The binder covers a surface of a Streptomyces integrase that has two characters. One side, made of short strands and loops, is rich in lysine and arginine. The other is a long loop that presents prolines, small side chains, a tryptophan and exposed backbone. The binder, a 71-residue miniprotein, lays two helices across both.

Target sequence, possibly a single domain of the protein: MALPKKGSRRITVDGIEYRWRIRRKPSYMQGLCWTPLTYAIEAASGSQPGTTLIVTSGQAHPSNWVGAEAVPIRPAHVAASIREARDRGWEPTKAGSPFQLDRSAGFIAQQ

Starting binder sequence: SRKEALSLLFSTHDKIADFLFDYAQDLIQEAKEKGGSDEEMDAIYDSYVSIQNKVNKIFRLLLPFIILHVN

A model of the two together, with the target as the first chain:
Amino acid sequence: MALPKKGSRRITVDGIEYRWRIRRKPSYMQGLCWTPLTYAIEAASGSQPGTTLIVTSGQAHPSNWVGAEAVPIRPAHVAASIREARDRGWEPTKAGSPFQLDRSAGFIAQQ
Amino acid sequence: SRKEALSLLFSTHDKIADFLFDYAQDLIQEAKEKGGSDEEMDAIYDSYVSIQNKVNKIFRLLLPFIILHVN
């Protein structure tokens, strides 16, 4: 999914510029904190659509229903995700289905 | 009814959450357009998360009130 330019933030990792944005609305599962917050990343430059990186974080969605404390996503977390996804074969400038990166280790699901 | 009260509670939380997120994104966009730093954008997002955490606590307290006192 292409990221809207409004509200997205830029980040440069290893000489390549990306845009990233937190998803606005939690899924039902994120609302209950059964699953964590996700965010999206795409290359900021280029004349054609590329592959979006979807990161599953270890943090609760801020809009959760259970009162779980959410912690802000930091640019450093985003940069690390980009590097890991590139190492795993994410090609941000090539068209394709979204690339999924699971960084949710340590997330405590609510029950 | 309890069903109607719960529906209103979730709908109201959803509207407040949407407003807070959208407003934070507007402020981040303004900071970006003015050449603002990552620290400024982090501060805006931090405030949003902090406020939303407090809103969630308030809404969570309303659940037992509705369950115990509304049919």
């Amino acid at each position: 999914m292409a990221l809207p330019k409004k509200g997205s933030r830029r980040i440069t990792v290893d000489g390549i510029e990306y845009r990233w944005r937190i998803r606005r609305k939690p899924s039902y599962m994120q609302g209950l904190c059964w699953t964590p917050l996700t965010y999206a990343i795409e290359a900021a430059s280029g004349s054609q659509p590329g592959t979006t990186l979807i990161v599953t974080s270890g943090q609760a969605h801020p809009s959760n229903w259970v009162g779980a404390e959410a912690v802000p996503i930091r640019p450093a977390h985003v940069a690390a995700s980009i590097r890991e996804a590139r190492d795993r074969g994410w090609e941000p400038t090539k068209a394709g289905s979204p690339f999924q990166l699971d960084r949710s280790a340590g997330f405590i699901a609510q029950q | 009814s309890r069903k109607e009260a719960l529906s209103l509670l979730f709908s109201t939380h959803d509207k407040i959450a949407d407003f807070l997120f959208d407003y934070a994104q507007d402020l981040i966009q303004e900071a970006k357009e003015k050449g603002g730093s990552d620290e400024e954008m982090d501060a805006i997002y931090d405030s949003y998360v902090s406020i939303q955490n407090k809103v969630n606590k308030i809404f969570r307290l309303l659940l037992p009130f509705i369950i115990l006192h509304v049919n």

All structures and binding effects described here are computed, and none is measured. Each round makes its changes to the binder in the working design, the best so far, and is judged against it.

## Round 1: D14N and Q29M

In the binder's first helix, Asp14 forms a salt bridge with the target's Lys25, and Gln29 hydrogen-bonds to the backbone of target Gly7. Predicted affinity after D14N and Q29M is essentially unchanged, and the starting design stays. Asn14 only grazes target Trp65, while Met29 rests on target Pro4. Either the original polar contacts are worth little or the new ones offset their loss.

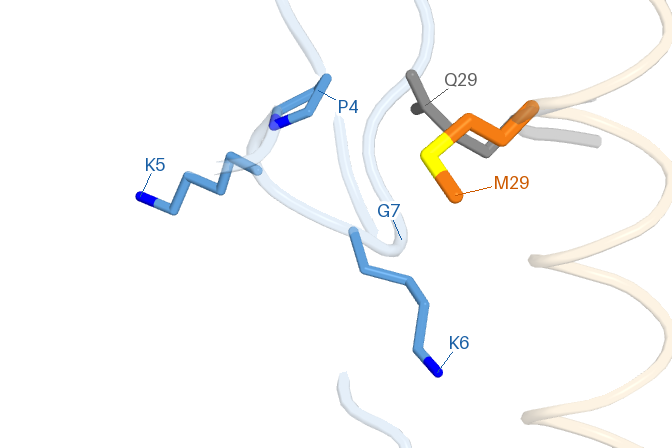
Q29M beside target Pro4, Lys5, Lys6 and Gly7, with the old side chain gray, the new one orange and the target's residues blue. The close-ups each come from a single predicted structure, whose polar contacts are dashed; the description keeps to bonds found in a majority of the models.

## Round 2: A17V

The binder's Ala17, also in the first helix, just reaches target Ser63. The modelled affinity of the A17V variant, set against the working design, comes out even, so alanine stays. Valine meets target Lys25 and Ser63, but binder Phe10 and His13 lose contacts nearby, which may cancel any benefit.

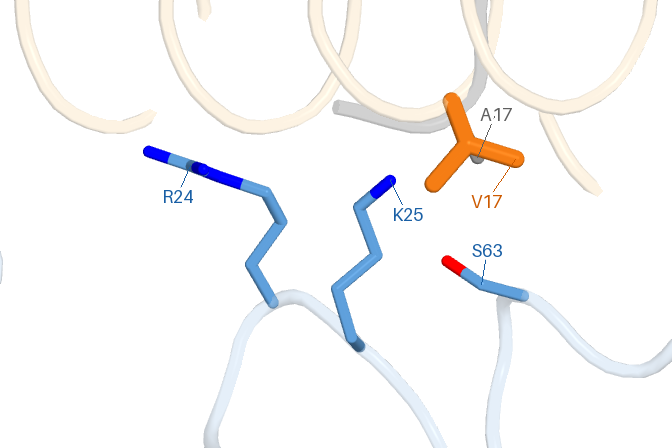
A17V with target Arg24, Lys25 and Ser63.

## Round 3: Q52L and N56V

In the binder's second helix, Gln52 lies against target Pro62 and Ser63, and Asn56 hydrogen-bonds to the backbone of target Pro62 and Asn64. Introducing Q52L and N56V keeps the predicted affinity about level, and neither is adopted. Leu52 holds the same neighbours, while Val56 meets target Ser63 and Gly67. Nonpolar contact can apparently stand in for hydrogen bonding here.

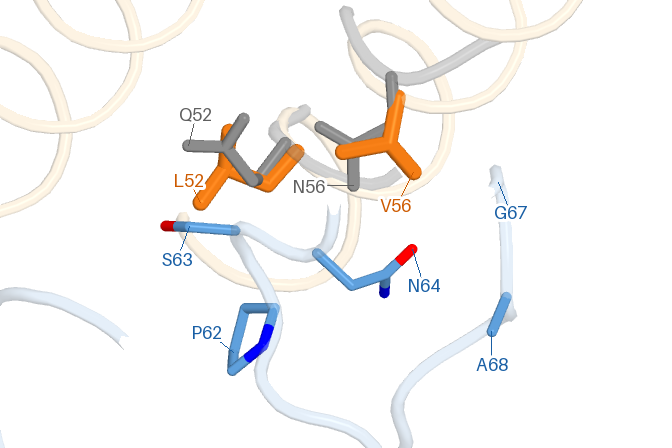
Q52L and N56V with target Pro62, Ser63, Asn64, Gly67 and Ala68.

## Round 4: A17I

Isoleucine replaces binder Ala17, which has only a slight contact with target Ser63. The computed binding call for A17I is a loss, and alanine stays. The variant has no reliable placement on the target. Since valine is tolerated, isoleucine's extra carbon may exceed the available room.

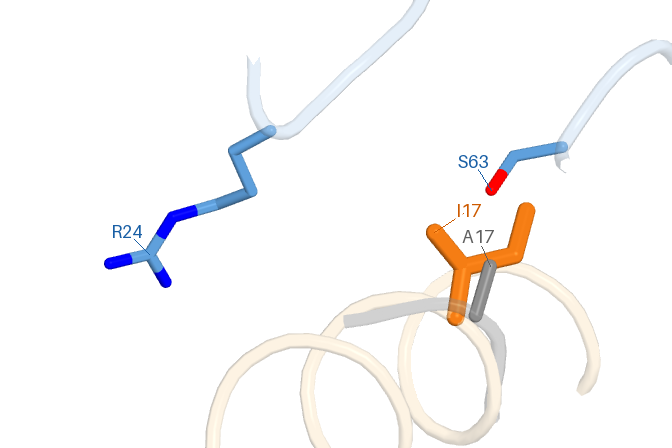
A17I with target Arg24 and Ser63.

## Round 5: Q52Y

This change puts an aromatic ring in place of binder Gln52, next to target Pro62 and Ser63. Predicted affinity after Q52Y is reduced, so glutamine remains. No dependable complex emerges. A site that accepts glutamine or leucine may be too tight for a large, rigid ring.

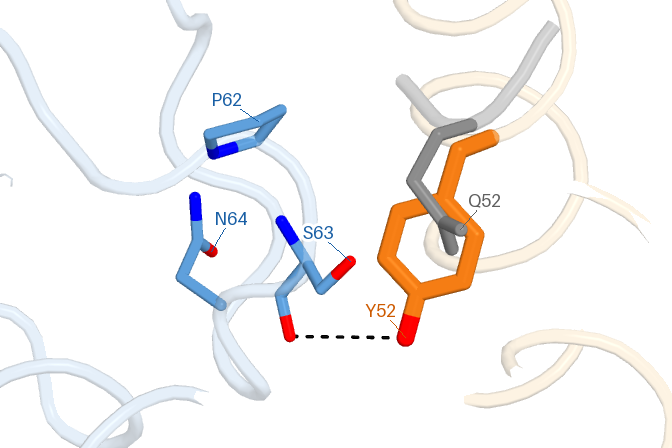
Q52Y with target Pro62, Ser63 and Asn64.

## Round 6: A17L

Binder Ala17, at the edge of target Ser63, now becomes leucine, which branches farther from the backbone than isoleucine. In modelled affinity, A17L comes out behind the working design and is dropped. Its position on the target is uncertain. Both isomers fare worse than valine, which points to size more than branching.

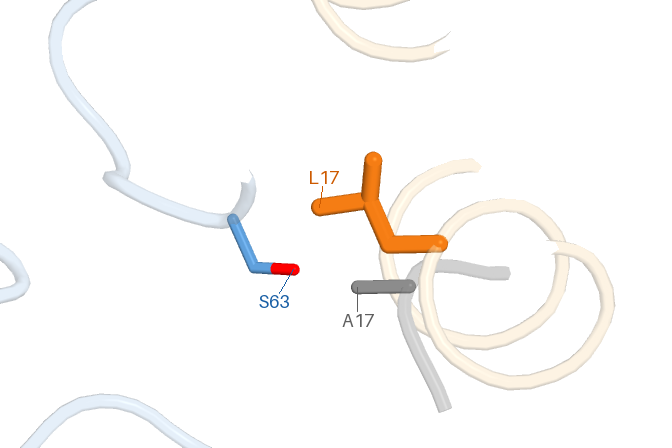
A17L with target Ser63.

## Round 7: V49T and N56A

Binder Val49 sits on target Ala70 and Pro72, and binder Asn56 bonds to the loop's backbone at Pro62 and Asn64. Introducing V49T and N56A leaves the expected affinity about where it is, and the working design stands. Threonine, shaped much like valine, keeps both neighbours and adds target Val71. Ala56 merely brushes the loop, again suggesting that the asparagine's hydrogen bonds are dispensable.

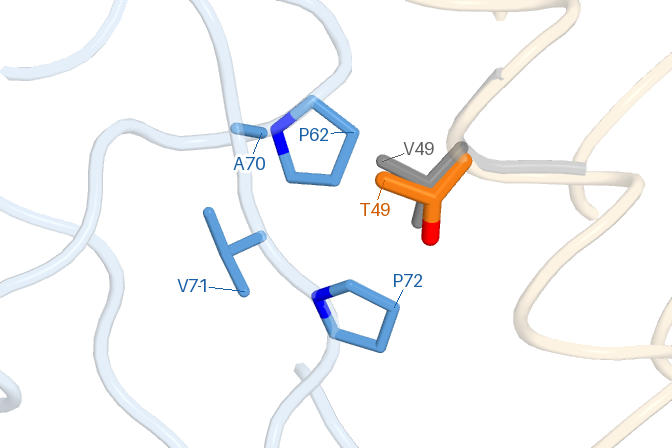
V49T with target Pro62, Ala70, Val71 and Pro72.

## Round 8: Q25L and Q52D

Binder Gln25, in the first helix, rests on target Gly7, while binder Gln52 contacts target Pro62 and Ser63. The predicted binding call for Q25L with Q52D is a large loss, and both are discarded. With no trustworthy pose, the cause is unclear. Aspartate could be costly to shield from water against an uncharged loop, but Leu25 may share the blame.

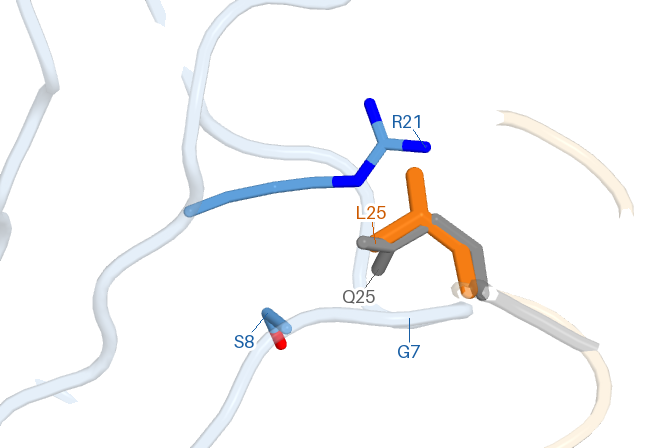
Q25L, with the variant laid onto the earlier design's pose, beside target Gly7, Ser8 and Arg21.

## Round 9: A17V and D38K

Binder Ala17 lightly contacts target Ser63, and Asp38, in the binder's second helix, forms a salt bridge with target Arg9. Computed affinity after A17V and D38K is sharply reduced, and the pair is rejected. The variant finds no convincing pose. A17V alone is neutral, which implicates Lys38. Repulsion from the target's arginines is the likely reason, since the Asp38 bridge also disappears in rounds 1 and 2 without a net cost.

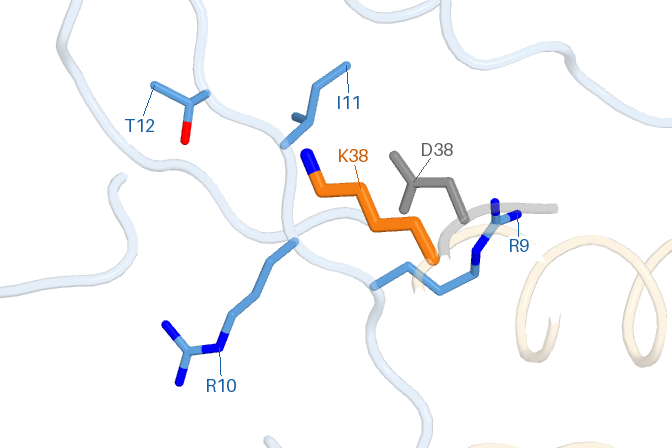
D38K with target Arg9, Arg10, Ile11 and Thr12.

## Round 10: Q25Y

Tyrosine replaces binder Gln25, which lies over target Gly7. The predicted affinity of the Q25Y variant comes out ahead, and it becomes the working design. Tyr25 covers Gly7 and reaches target Arg21. Glycine has no side chain, so its exposed backbone plausibly suits a flat ring. Elsewhere, binder Tyr45 gains a hydrogen bond to the backbone of target Ile73, while binder Ile28 and Asp38 lose contacts with target Arg9.

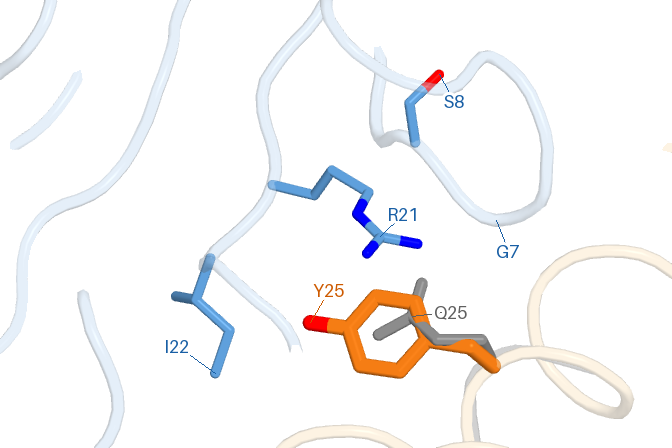
Q25Y with target Gly7, Ser8, Arg21 and Ile22.

## Round 11: Y45E and D46L

In the binder's second helix, Tyr45 lies against target Pro72 and Ile73 and bonds to the latter's backbone. Binder Asp46 touches Pro72 and forms a salt bridge with target Arg74. Introducing Y45E and D46L raises the modelled affinity, and both are carried forward. Glu45 pairs with target Arg9, and Leu46 rests on Pro72, giving up the Arg74 bridge. An acid facing arginine and a hydrocarbon facing proline are both sensible matches, though their shares cannot be separated.

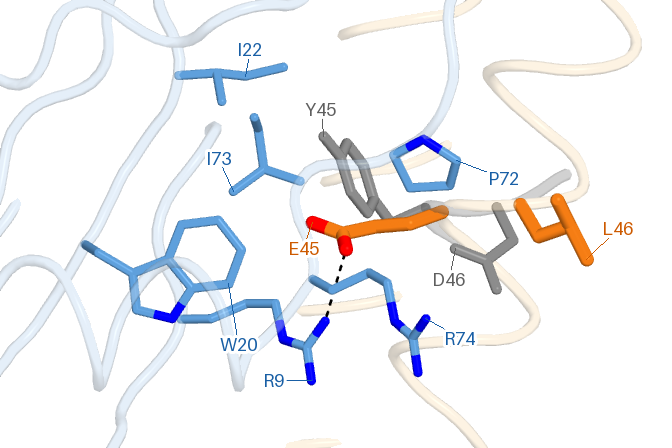
Y45E and D46L with target Arg9, Trp20, Ile22, Pro72, Ile73 and Arg74.

## Round 12: D14S

This change removes the charge from binder Asp14, the salt-bridge partner of target Lys25. The computed binding call for D14S is no real difference, so aspartate stays. Serine hydrogen-bonds to the same lysine. As round 1 suggests, a negative charge seems optional here.

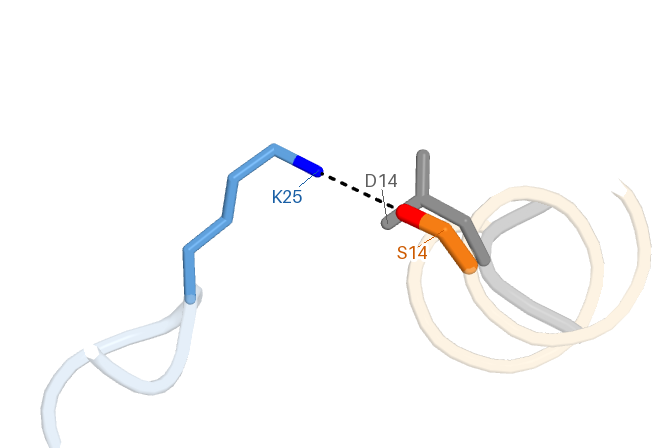
D14S with target Lys25.

## Round 13: D22R and Y25F

In the first helix, binder Asp22 touches target Lys6 and pairs with target Arg24, while binder Tyr25 covers Lys6 and Gly7. Predicted affinity after D22R and Y25F is greatly reduced, and neither is kept. No reliable complex is found. Placing an arginine between positive target residues is the likelier cause, although loss of the tyrosine hydroxyl may contribute.

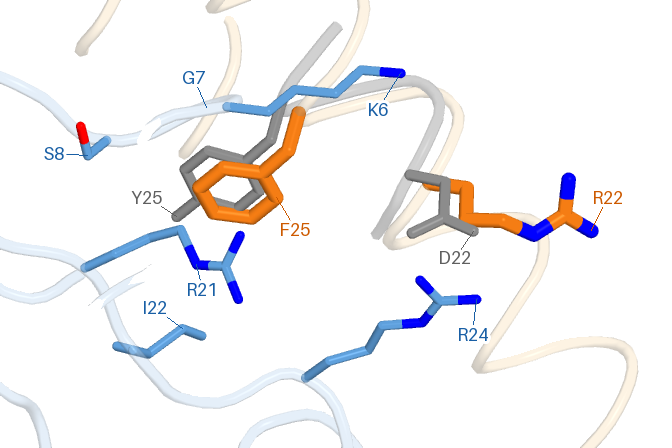
D22R and Y25F with target Lys6, Gly7, Ser8, Arg21, Ile22 and Arg24.

## Round 14: D22N and D38E

Binder Asp22 contacts target Lys6 and bridges to target Arg24, while binder Asp38 now only skims target Arg9. The modelled affinity of the variant with D22N and D38E comes out behind, so both aspartates remain. Glu38 forms a salt bridge with Arg9 and a hydrogen bond to it through its own backbone, but Asn22 hardly reaches Arg24. Losing the charge at position 22 may outweigh the new bridge, a reading consistent with round 13 but not tested alone.

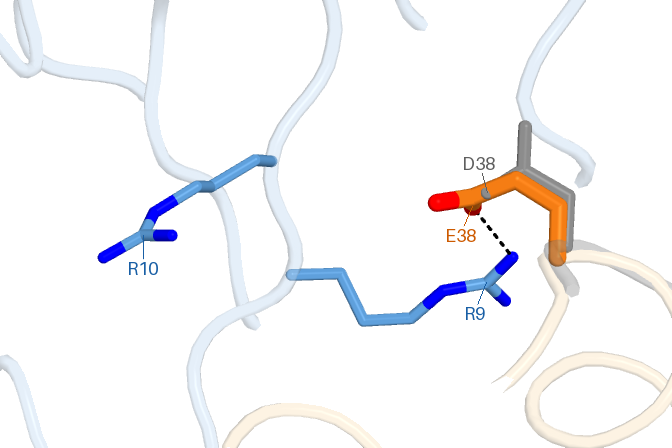
D38E with target Arg9 and Arg10.

## Round 15: K32E and R60Q

Binder Lys32, in the first helix, sits near the like charge of target Arg10. Binder Arg60, in the second, leans on target Val66. Introducing K32E and R60Q raises the predicted affinity, and both enter the working design. Glu32 lies along target Arg9, hydrogen-bonds to the backbone of Arg10 and forms a salt bridge with target Arg19. Gln60 keeps the Val66 contact and bonds to its backbone. Turning repulsion into attraction is an appealing explanation, but both changes make the binder less positive, and either may help.

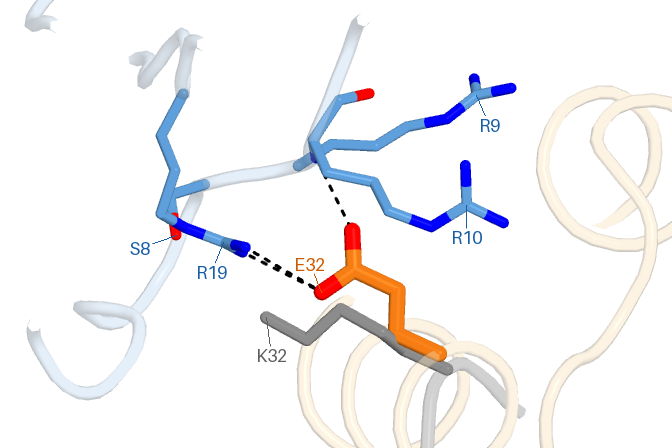
K32E with target Ser8, Arg9, Arg10 and Arg19.

## Round 16: D26E and E32D

These changes alter length while preserving charge. Binder Asp26 pairs with target Lys6, and binder Glu32 engages target Arg9, Arg10 and Arg19. The computed binding call for D26E with E32D is a loss, and the working design stands. Glu26 has no lasting partner, and Asp32 bridges to Arg10 but gives up the glutamate's other contacts. Reach appears to matter as well as charge, at one or both positions.

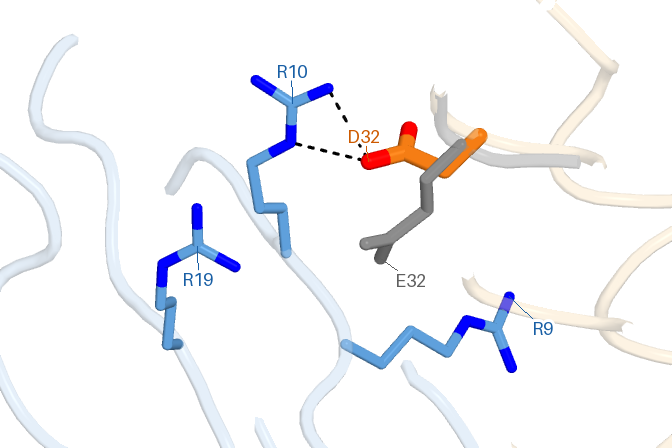
E32D with target Arg9, Arg10 and Arg19.

## Round 17: H13Q and D14L

Binder His13 touches target Ser63, and binder Asp14 pairs with target Lys25. Expected affinity after H13Q and D14L is about the same, and neither is adopted. Gln13 makes only glancing contact with target Asn64 and Trp65, while Leu14 settles against Trp65. Position 14 seems able to use either the lysine or the tryptophan, with no clear preference.

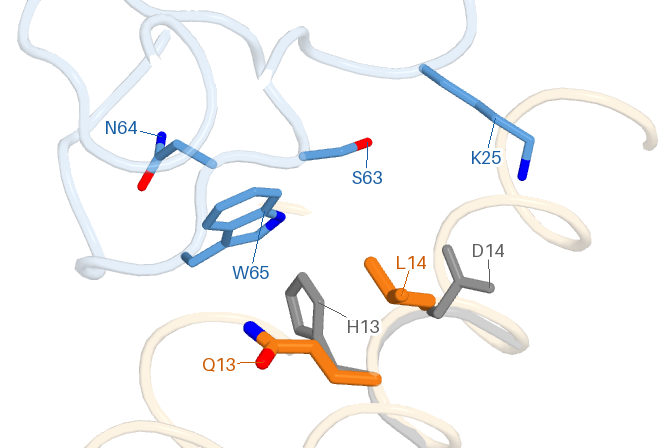
H13Q and D14L with target Lys25, Ser63, Asn64 and Trp65.

## Round 18: F10Y and V49T

Binder Phe10 rests on target Trp65, and binder Val49 spans target Ala70, Val71 and Pro72. In predicted affinity, the variant with F10Y and V49T comes out even, so the working design stays. Tyr10 has only a faint contact with Trp65, and Thr49 retains Val71 and Pro72. Both sites appear to tolerate a hydroxyl without profiting from it.

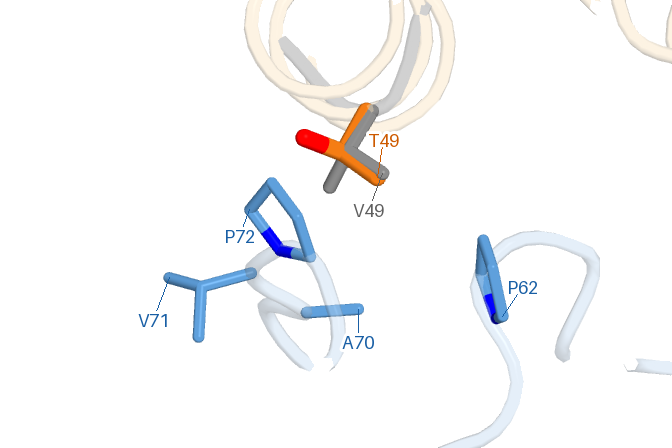
V49T with target Pro62, Ala70, Val71 and Pro72.

## Round 19: D14N and Q52E

Binder Asp14 bridges to target Lys25, and binder Gln52 lies against target Pro62 and Ser63. Introducing D14N and Q52E lowers the modelled affinity steeply, and both are discarded. The variant cannot be placed with confidence. Position 14 accepts several substitutions in other rounds, asparagine included, so suspicion falls on Glu52. It has nearly the shape of glutamine, which suggests that the charge is the trouble, as it may be with aspartate in round 8.

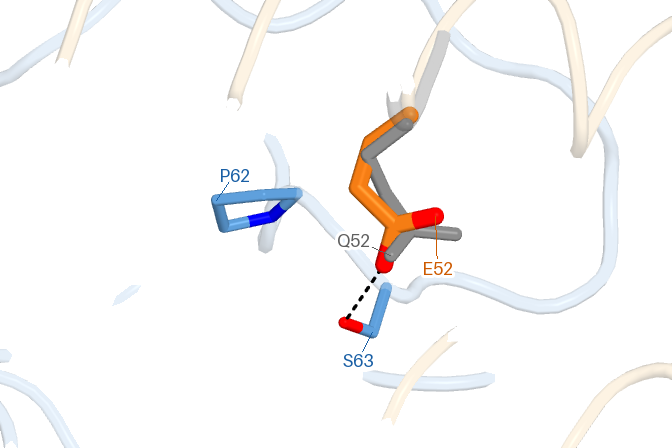
Q52E with target Pro62 and Ser63.

## What the target wants

The best design overall carries Q25Y, Y45E, D46L, K32E and R60Q. Its interface is modelled with confidence, and it is predicted to bind far better than the starting design.

Final binder sequence: SRKEALSLLFSTHDKIADFLFDYAYDLIQEAEEKGGSDEEMDAIELSYVSIQNKVNKIFQLLLPFIILHVN

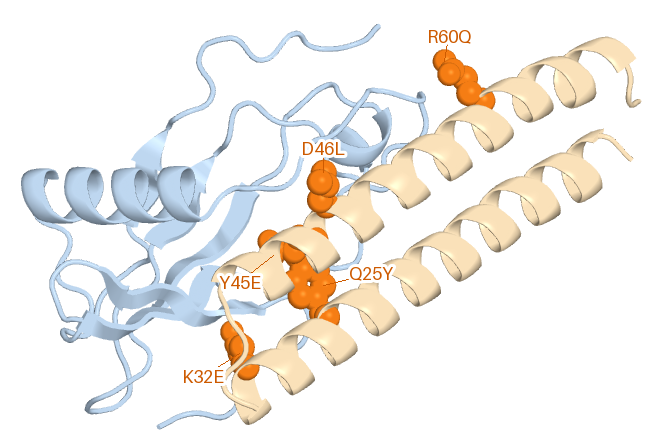
The whole final complex, with the target pale blue, the binder pale orange and the side chains that differ from the start as orange spheres.

On the target's basic side, the predictions favor acids of suitable length. Binder Asp22 faces target Arg24, Asp26 faces Lys6, Glu32 reaches Arg19, and Glu45 joins Asp42 at Arg9. Among these charges, binder Tyr25 covers target Gly7, the only improvement traced to a single change. Binder Phe21 spreads over target Lys6, Gly7 and Ile22 through Arg24, though it is never varied.

Along the long loop, the predictions favor uncharged side chains of moderate size. Binder Leu46 and Val49 meet target Pro72, Gln52 fits against Pro62 and Ser63, and Asn53 and Gln60 bond to exposed target backbone. Binder positions 14 and 56 are permissive, and threonine can serve at 49.

The predictions argue against anything larger than valine at binder position 17 and against tyrosine at 52. On the evidence of paired changes, they also discourage an acid at 52, a positive charge at 22 or 38, and removal of the acid at 22.